# Changing a minibinder against the RusA resolvase

The target is the prophage-encoded Holliday junction resolvase RusA from Brevibacterium.

Target sequence: MTELIVDIHKDMWQTANDRTHWARKAKRTKAVRLLANMTARSQKLTVPTPCIAIAQIGYLAADKSRVDVDNAQPTLKAVIDGITDAGAWADDDSKSVGEISYRRGPRSPVKDHYRIHLKFIDQHVPF

Starting minibinder: DDLAEEFAEAIRSGELDDEDKEKLLVRFAEEVEDVDSDDEAEQKMMRFMEVLEKVEDSDDEKIRELARKLMELFQEAAQIMLVKIFFND

Co-folded model of the target and the binder:
């Protein structure tokens, strides 16, 4: 199973409900995208194509009721874009993630960091 | 950039202890923090990563392992540097 773990400092994390100024949102997106690029390259990630992705989201606290995993979507998109920038997809010509599902994962083990744990499931159809 | 190539040569020598590795990363972080634009900072970080990637291809197992350990430290430092650079105050 192909996996990627990106631990994202709380100051870089962006939620769908964030009312922050657009320039700060753009900076967060750029920072997360760059971090994911570097992380993918450092482990020489190669993702099977086509694939299904499962994203397990680790939050800062054993949660108090802000569990909405949909709030992670902007940050997850930046991570996927970073993986693309790293050239990690096995097929050079296309972005090959057919489906991404979001799930709440275990609490993040890294202080002041959210965790995006991506698991990629190969969907290559055998002959 | 000459600093990235200096790191490559230092790593290839195989004479870096843990204190030397931290000093090299601190020097790199200082260089990245001195730039005036996000794009330049990004380019320097990516260049340093490219240097480490080349050294990881060394024929010498000791040098490969050293480069791999430095890559791990670089990734840990990168999160902090990204916060400083992109959200500095």
């Amino acid at each position: 199973m192909t996996e990627l773990i990106v631990d994202i400092h709380k100051d870089m994390w962006q939620t769908a409900n964030d009312r922050t100024h657009w320039a700060r949102k753009a900076k967060r997106t750029k920072a997360v995208r760059l971090l994911a690029n570097m992380t993918a390259r450092s482990q020489k990630l190669t993702v099977p194509t086509p694939c299904i992705a499962i994203a397990q989201i680790g939050y800062l606290a054993a949660d108090k009721s802000r569990v909405d995993v949909d709030n992670a979507q902007p940050t997850l998109k930046a991570v996927i874009d970073g993986i693309t920038d790293a050239g990690a997809w096995a097929d050079d010509d296309s972005k090959s993630v057919g489906e991404i599902s979001y799930r709440r994962g275990p609490r993040s083990p890294v202080k002041d960091h959210y965790r995006i744990h991506l698991k990629f499931i190969d969907q290559h159809v055998p002959f | 950039d000459d600093l990235a190539e200096e790191f490559a040569e230092a790593i290839r020598s195989g004479e870096l202890d843990d204190e030397d590795k931290e000093k090299l990363l601190v020097r790199f972080a200082e260089e990245v923090e001195d730039v005036d634009s996000d794009d330049e900072a990004e380019q320097k970080m990516m260049r340093f990563m490219e240097v480490l990637e080349k050294v990881e291809d060394s024929d010498d197992e000791k040098i490969r392992e050293l480069a791999r350990k430095l890559m791990e430290l670089f990734q840990e430092a990168a999160q902090i540097m990204l916060v400083k650079i992109f959200f500095n105050d």

Nothing here is measured in a laboratory: the structures are predicted, and each effect is judged by computation on the predicted interface.

## Along the target helix

The first candidate combines M45L in binder helix 3 with A78I/L82Y in helix 4, and predicted affinity decreases sharply. Originally, M45 rests on target M38, A78 grazes the same methionine, and L82 lies against target M12, L34 and L35. The candidate has no reliable pose from which to read new contacts. Extra bulk at 78 and 82 may crowd this hydrophobic patch, but the three changes cannot be separated.

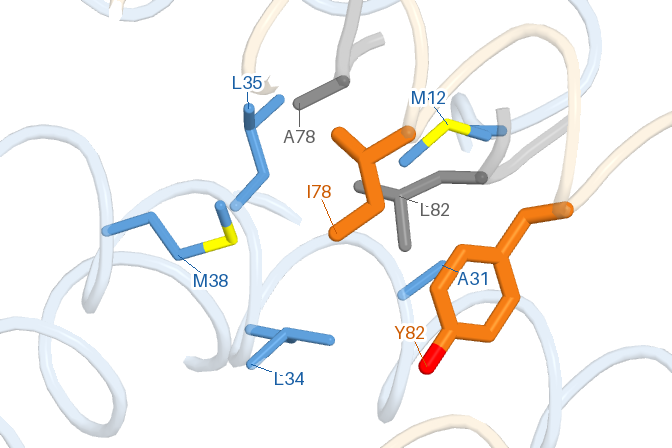
L82Y and A78I near target M12, L34, L35 and M38, with old side chains gray, new ones orange and target residues blue. Dashes in these pictures mark polar contacts in a single prediction; the text follows the consensus of the predictions, so the two can differ.

With F87Q, near the end of helix 4, predicted affinity stays about level. The phenylalanine touches target M12, R24, K27 and R28, whereas glutamine reaches only D11. Binder Q79 gains a hydrogen bond to the backbone of target H9, while binder L82 loses target M12. The ring appears dispensable, though the starting design stays in place.

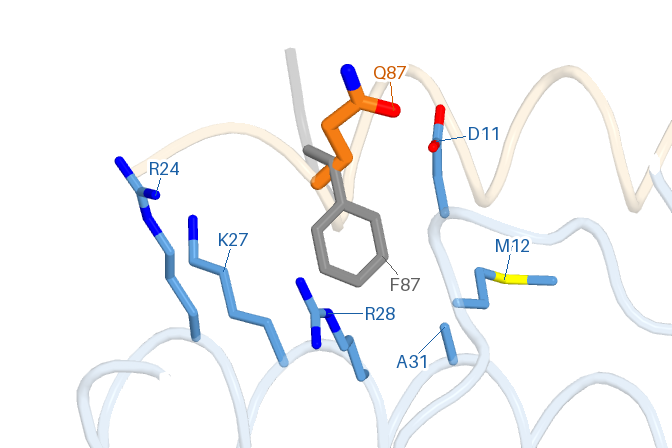
F87Q with target D11, M12, R24, K27 and R28.

Next comes M46L in helix 3, and the modelled interface improves. Methionine spreads across target L34, M38 and R41, while leucine touches only L34. Fewer contacts do not explain a gain, but leucine is less flexible and suits a helix well, so it may steady this surface. This becomes the best design so far.

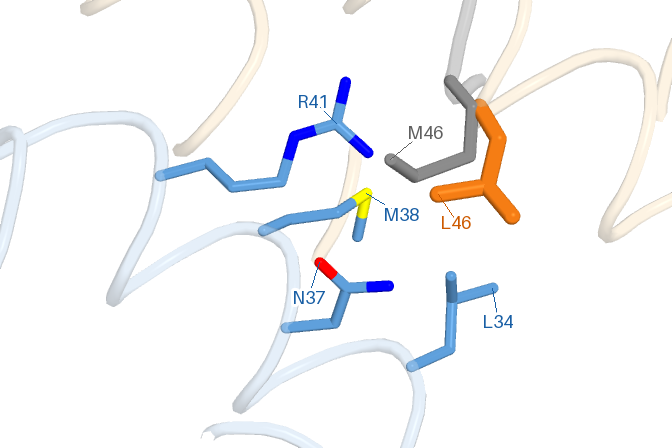
M46L with target L34, N37, M38 and R41.

K54R/V83L, in helices 3 and 4 respectively, leaves predicted affinity essentially unchanged. Neither lysine nor arginine at 54 keeps a contact with the target. At 83, valine touches target H9, and the longer leucine reaches M12 as well. There seems to be room for the extra carbon, but the pair brings no clear benefit and is not kept.

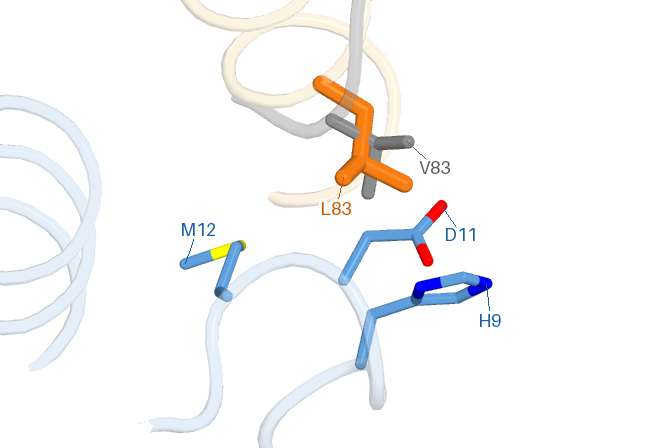
V83L with target H9, D11 and M12.

The candidate M49Q/Q75K/F86Y changes one position in helix 3 and two in helix 4, and the modelled interface deteriorates severely. Beforehand, M49 lies against target M38 and R41, Q75 against M38 and S42, and F86 only brushes K27. No trustworthy pose emerges afterwards. A polar amide and a positive charge beside the target's M38 are plausible liabilities, although the tyrosine could also contribute.

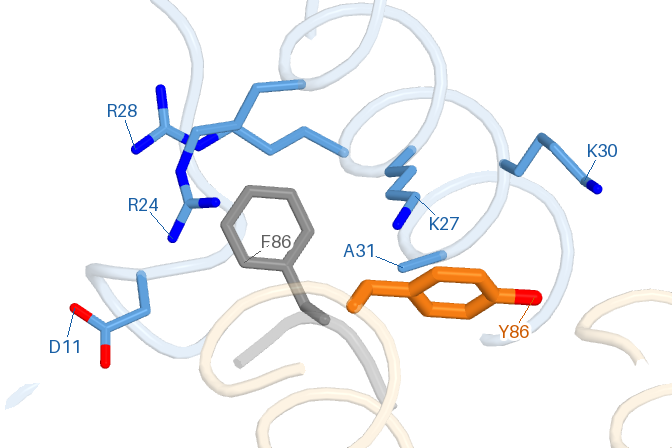
F86Y with target R24, K27, R28, K30 and A31.

## Around the target's M38 and S42

When Q75A is made alone in helix 4, predicted affinity increases. Alanine keeps the contact with target M38 and gives up the one with S42. Elsewhere, target K27 gains a salt bridge from binder D38 and a hydrogen bond from the backbone of binder F86. A nonpolar side chain may suit the neighbouring methionine better than glutamine's amide does. Q75A joins M46L in the best design so far.

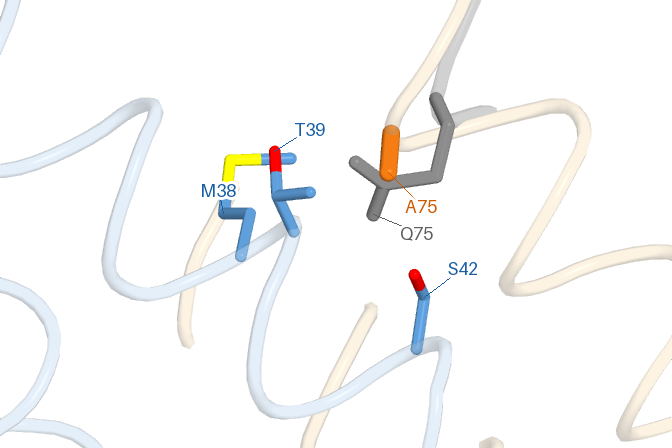
Q75A with target M38, T39 and S42.

One turn earlier in that helix, M71N makes the modelled interface deteriorate sharply. Methionine leans on target R41 and S42. Asparagine still touches S42 and even hydrogen bonds to its backbone, but R41 is lost, as is the salt bridge from binder D38 to target K27. The new hydrogen bond apparently cannot replace what a long nonpolar side chain provides here.

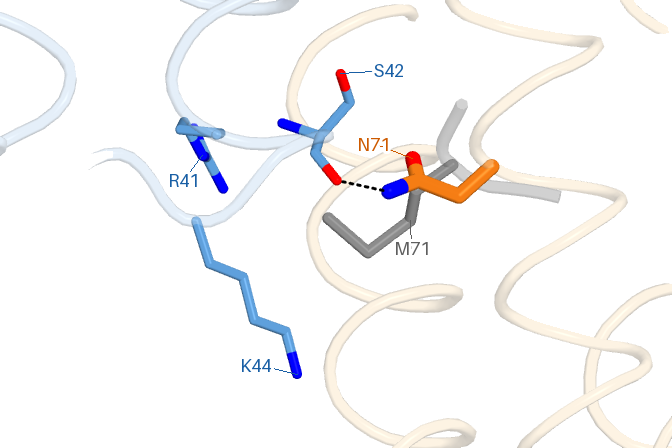
M71N with target R41, S42 and K44.

The binder's K44Y, in helix 3, causes predicted affinity to decrease. Neither side chain has a lasting contact with the target, so contacts do not explain the result. An indirect effect on the binder's own helix is possible, and the lysine stays.

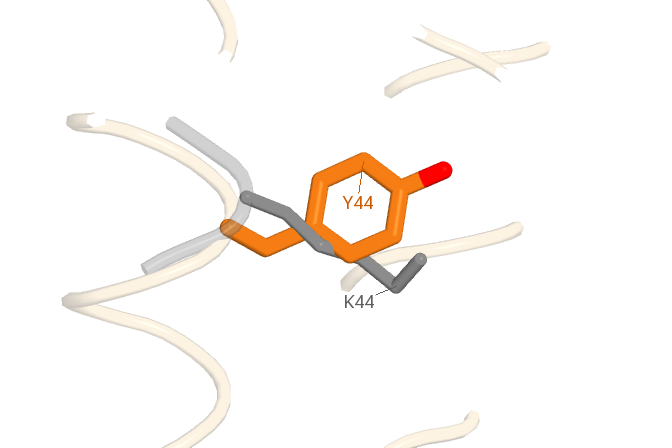
K44Y on the binder, with no target residue close enough to be drawn.

For V35E/M49F/V51T, with position 35 in a loop and the others in helix 3, the decrease in predicted affinity is large. Positions 35 and 51 make no stable target contact before or after. M49 touches target M38, R41 and S42, while phenylalanine keeps only the latter two. Binder A78 also loses target M38, and binder F86 its backbone hydrogen bond to target K27. Poorer coverage of M38 may matter, as may making two of the binder's valines polar.

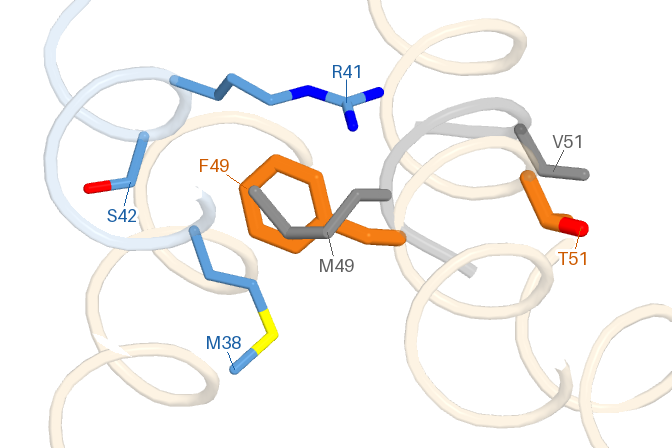
M49F and V51T with target M38, R41 and S42.

## The end of helix 4 and the target's K27 to L35

E56Q/A75M/F87I pairs a change in helix 3 with two in helix 4, and the modelled interface improves. Q56 gives up the glutamate's salt bridge and only skims target K44. M75 extends the alanine's contact with target M38 to T39 and S42. I87 keeps target M12 and R28, trading R24 and K27 for D11. Binder A78 loses target M38, and the backbone hydrogen bond from binder F86 to target K27 disappears.

Methionine offers reach without a polar tip, which would fit the earlier preference for alanine over glutamine. No single change can be credited, however, and all three pass into the best design so far.

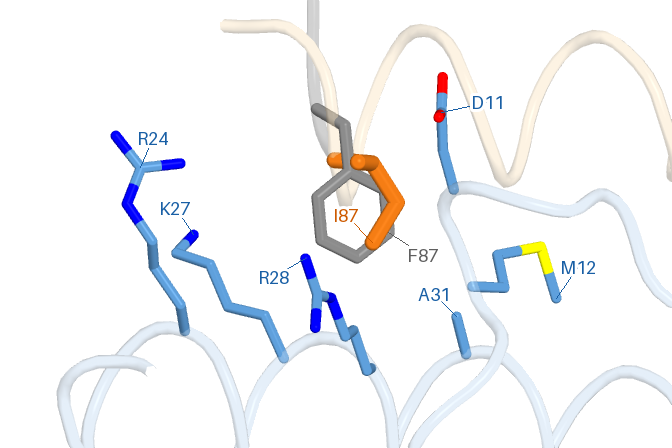
F87I with target D11, M12, R24, K27 and R28.

With D38S/L46E in helix 3 and I87T in helix 4, predicted affinity decreases. Serine cannot keep the aspartate's salt bridge to target K27. E46 exchanges leucine's contact with target L34 for a salt bridge to R41, and T87 retains target D11 and M12 but loses R28. Binder Q79 gains a hydrogen bond to target H113. The new polar interactions seem not to repay the lost packing and charge pairing, though each change's share is unknown.

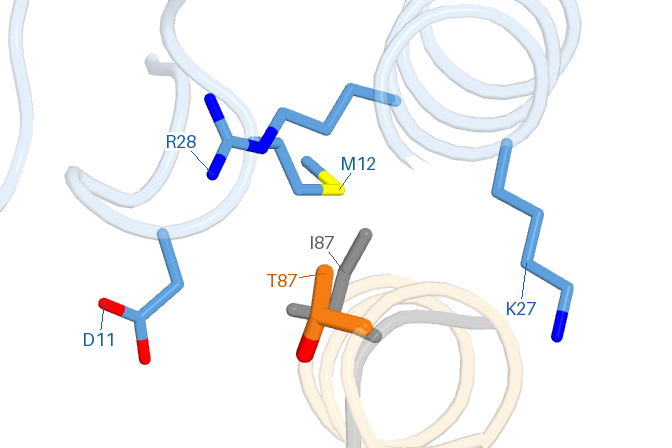
I87T with target D11, M12, K27 and R28.

The single change F86T in helix 4 leaves the modelled interface about as good as before. The ring lies on target K30, A31 and L34, while threonine meets M12 and R28, which binder I87 now gives up. Binder L82 gains target M12, and the backbone of binder N88 hydrogen bonds to target K27. The helix end seems able to redistribute its contacts at little cost. F86 is retained.

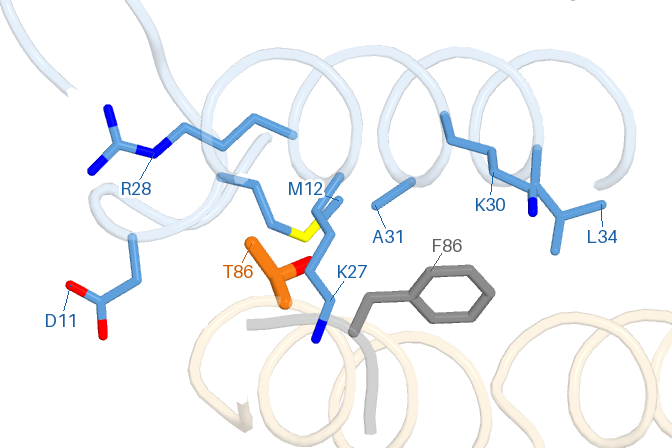
F86T with target M12, R28, K30, A31 and L34.

M71S/L82K alters two positions in helix 4, and predicted affinity decreases steeply. M71 had rested on target S42, and L82 on target L34 and L35, but the candidate cannot be placed with confidence. Both changes are suspect: serine is short and polar like the earlier asparagine, and lysine would bring a charge against two leucines.

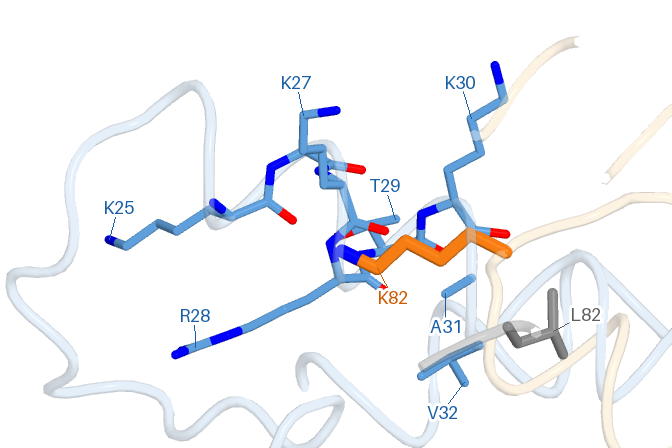
L82K, with the candidate laid onto the earlier design's pose, near target K27, R28, K30 and A31.

## The target strand and the helix beside it

The next candidate carries M45I in helix 3 and Q79N in helix 4, and predicted affinity increases. Isoleucine keeps methionine's contact with target M38 and adds L34. In the preceding design Q79 lies against target L35, whereas N79 hydrogen bonds to the backbone of target D7 and H9 and touches H9, M12 and H113. Binder D38 also gains target K30, and binder V83 gains target D11.

An exposed strand backbone offers partners for an amide, and the shorter asparagine may present its amide more precisely. Either change could drive the gain, and both enter the best design so far.

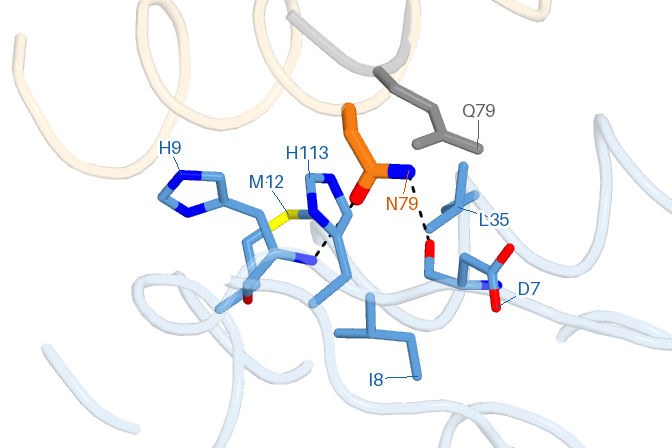
Q79N with target D7, H9, M12, L35 and H113.

M49F returns in helix 3, this time alone, and the modelled interface deteriorates. Phenylalanine keeps methionine's contacts with target M38 and R41 and adds S42. Salt bridges also form from binder E50 to target R41 and from binder D57 to target K44. However, binder M75 loses target S42 and binder F86 loses target L34. The rigid ring may push helix 4 out of place where the flexible methionine can adapt.

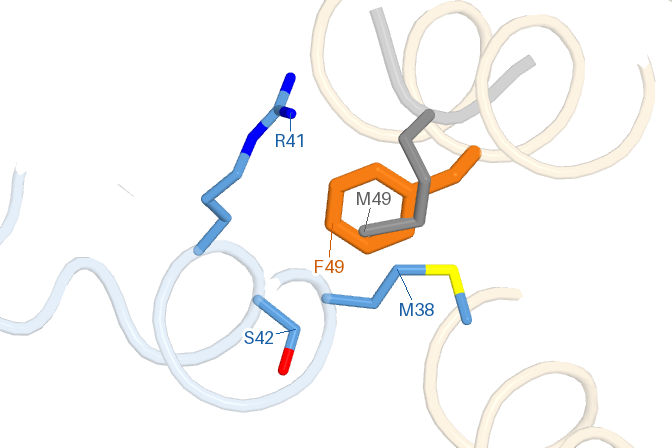
M49F with target M38, R41 and S42.

With L82D/F86N in helix 4 and D89E in the terminal loop, predicted affinity decreases drastically. Before the changes, L82 covers target L34 and L35, F86 covers K30, A31 and L34, and D89 forms a salt bridge with K27. The candidate yields no dependable pose. Since position 86 tolerates threonine and D89E preserves the charge, aspartate facing two leucines is the likeliest cause, although it is not tested alone.

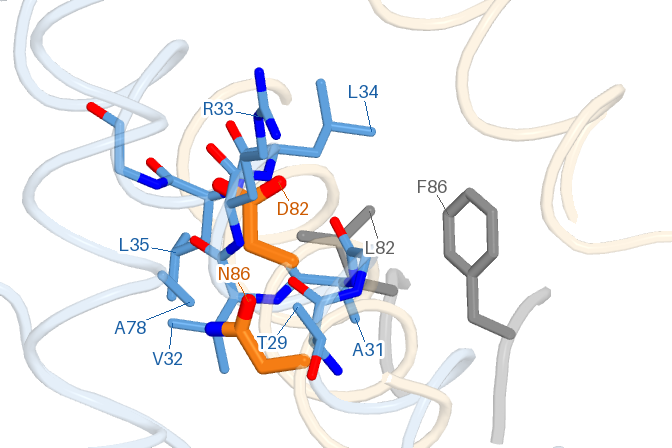
L82D and F86N, with the candidate laid onto the earlier design's pose, near target K30, A31, L34 and L35.

After E50T in helix 3, predicted affinity hardly moves. Glutamate only grazes target R41, while threonine forms a hydrogen bond with it. A bond at this probably water-exposed edge may add little over bonding to water, and the change is not adopted.

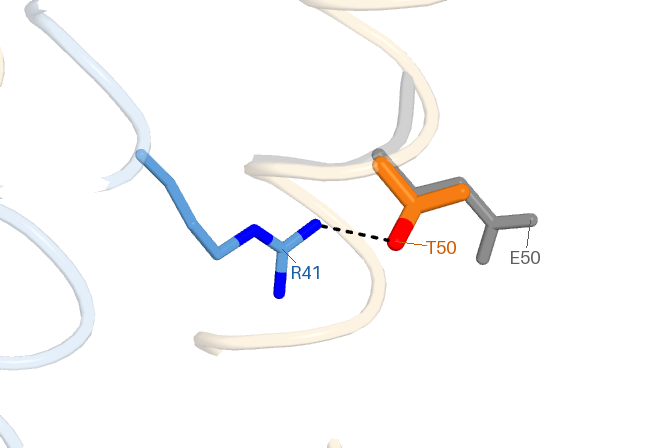
E50T with target R41.

## What the target wants from a binder

The best design overall carries M45I/M46L/E56Q/Q75M/Q79N/F87I relative to the start. Its modelled interface is greatly improved and is predicted with confidence.

Final minibinder: DDLAEEFAEAIRSGELDDEDKEKLLVRFAEEVEDVDSDDEAEQKILRFMEVLEKVQDSDDEKIRELARKLMELFMEAANIMLVKIFIND

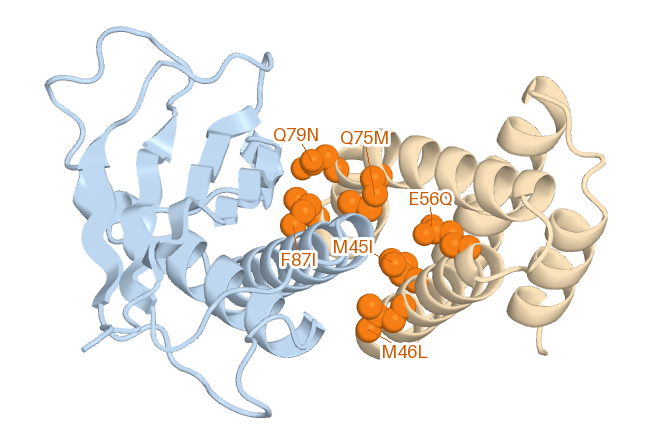
The whole final complex, with the target pale blue, the binder pale orange and side chains that differ from the start as orange spheres.

The predictions favor a nonpolar face from binder helices 3 and 4 over the target's L34, L35 and M38. Binder I45, L46, M49, F74, M75 and L82 supply it. Leucine is preferred to methionine at 46, methionine to phenylalanine at 49, and alanine to glutamine at 75, where methionine also works in combination. Binder M71, beside target S42, appears to need a long nonpolar side chain.

Around that core, the favored design places a short amide, N79, against the backbone of target D7 and H9. Acidic binder residues meet the target's basic rim: D38 and D89 pair with K27, D39 and E42 with K30, and E53 with R41, though none of these is tested alone. Binder positions 83, 86 and 87 cover the region around target M12 and K27 to A31 and are more forgiving, with no requirement for a ring at 86 or 87.

The predictions argue against short polar residues at binder position 71 and an aromatic ring at 49. They also suggest avoiding charge or extra bulk at 82, since every candidate that replaces this leucine loses its pose, albeit always alongside other changes. Positions with no target contact can still matter, as the binder's K44 shows, and an added hydrogen bond or salt bridge is a poor reason to give up well-fitting nonpolar packing.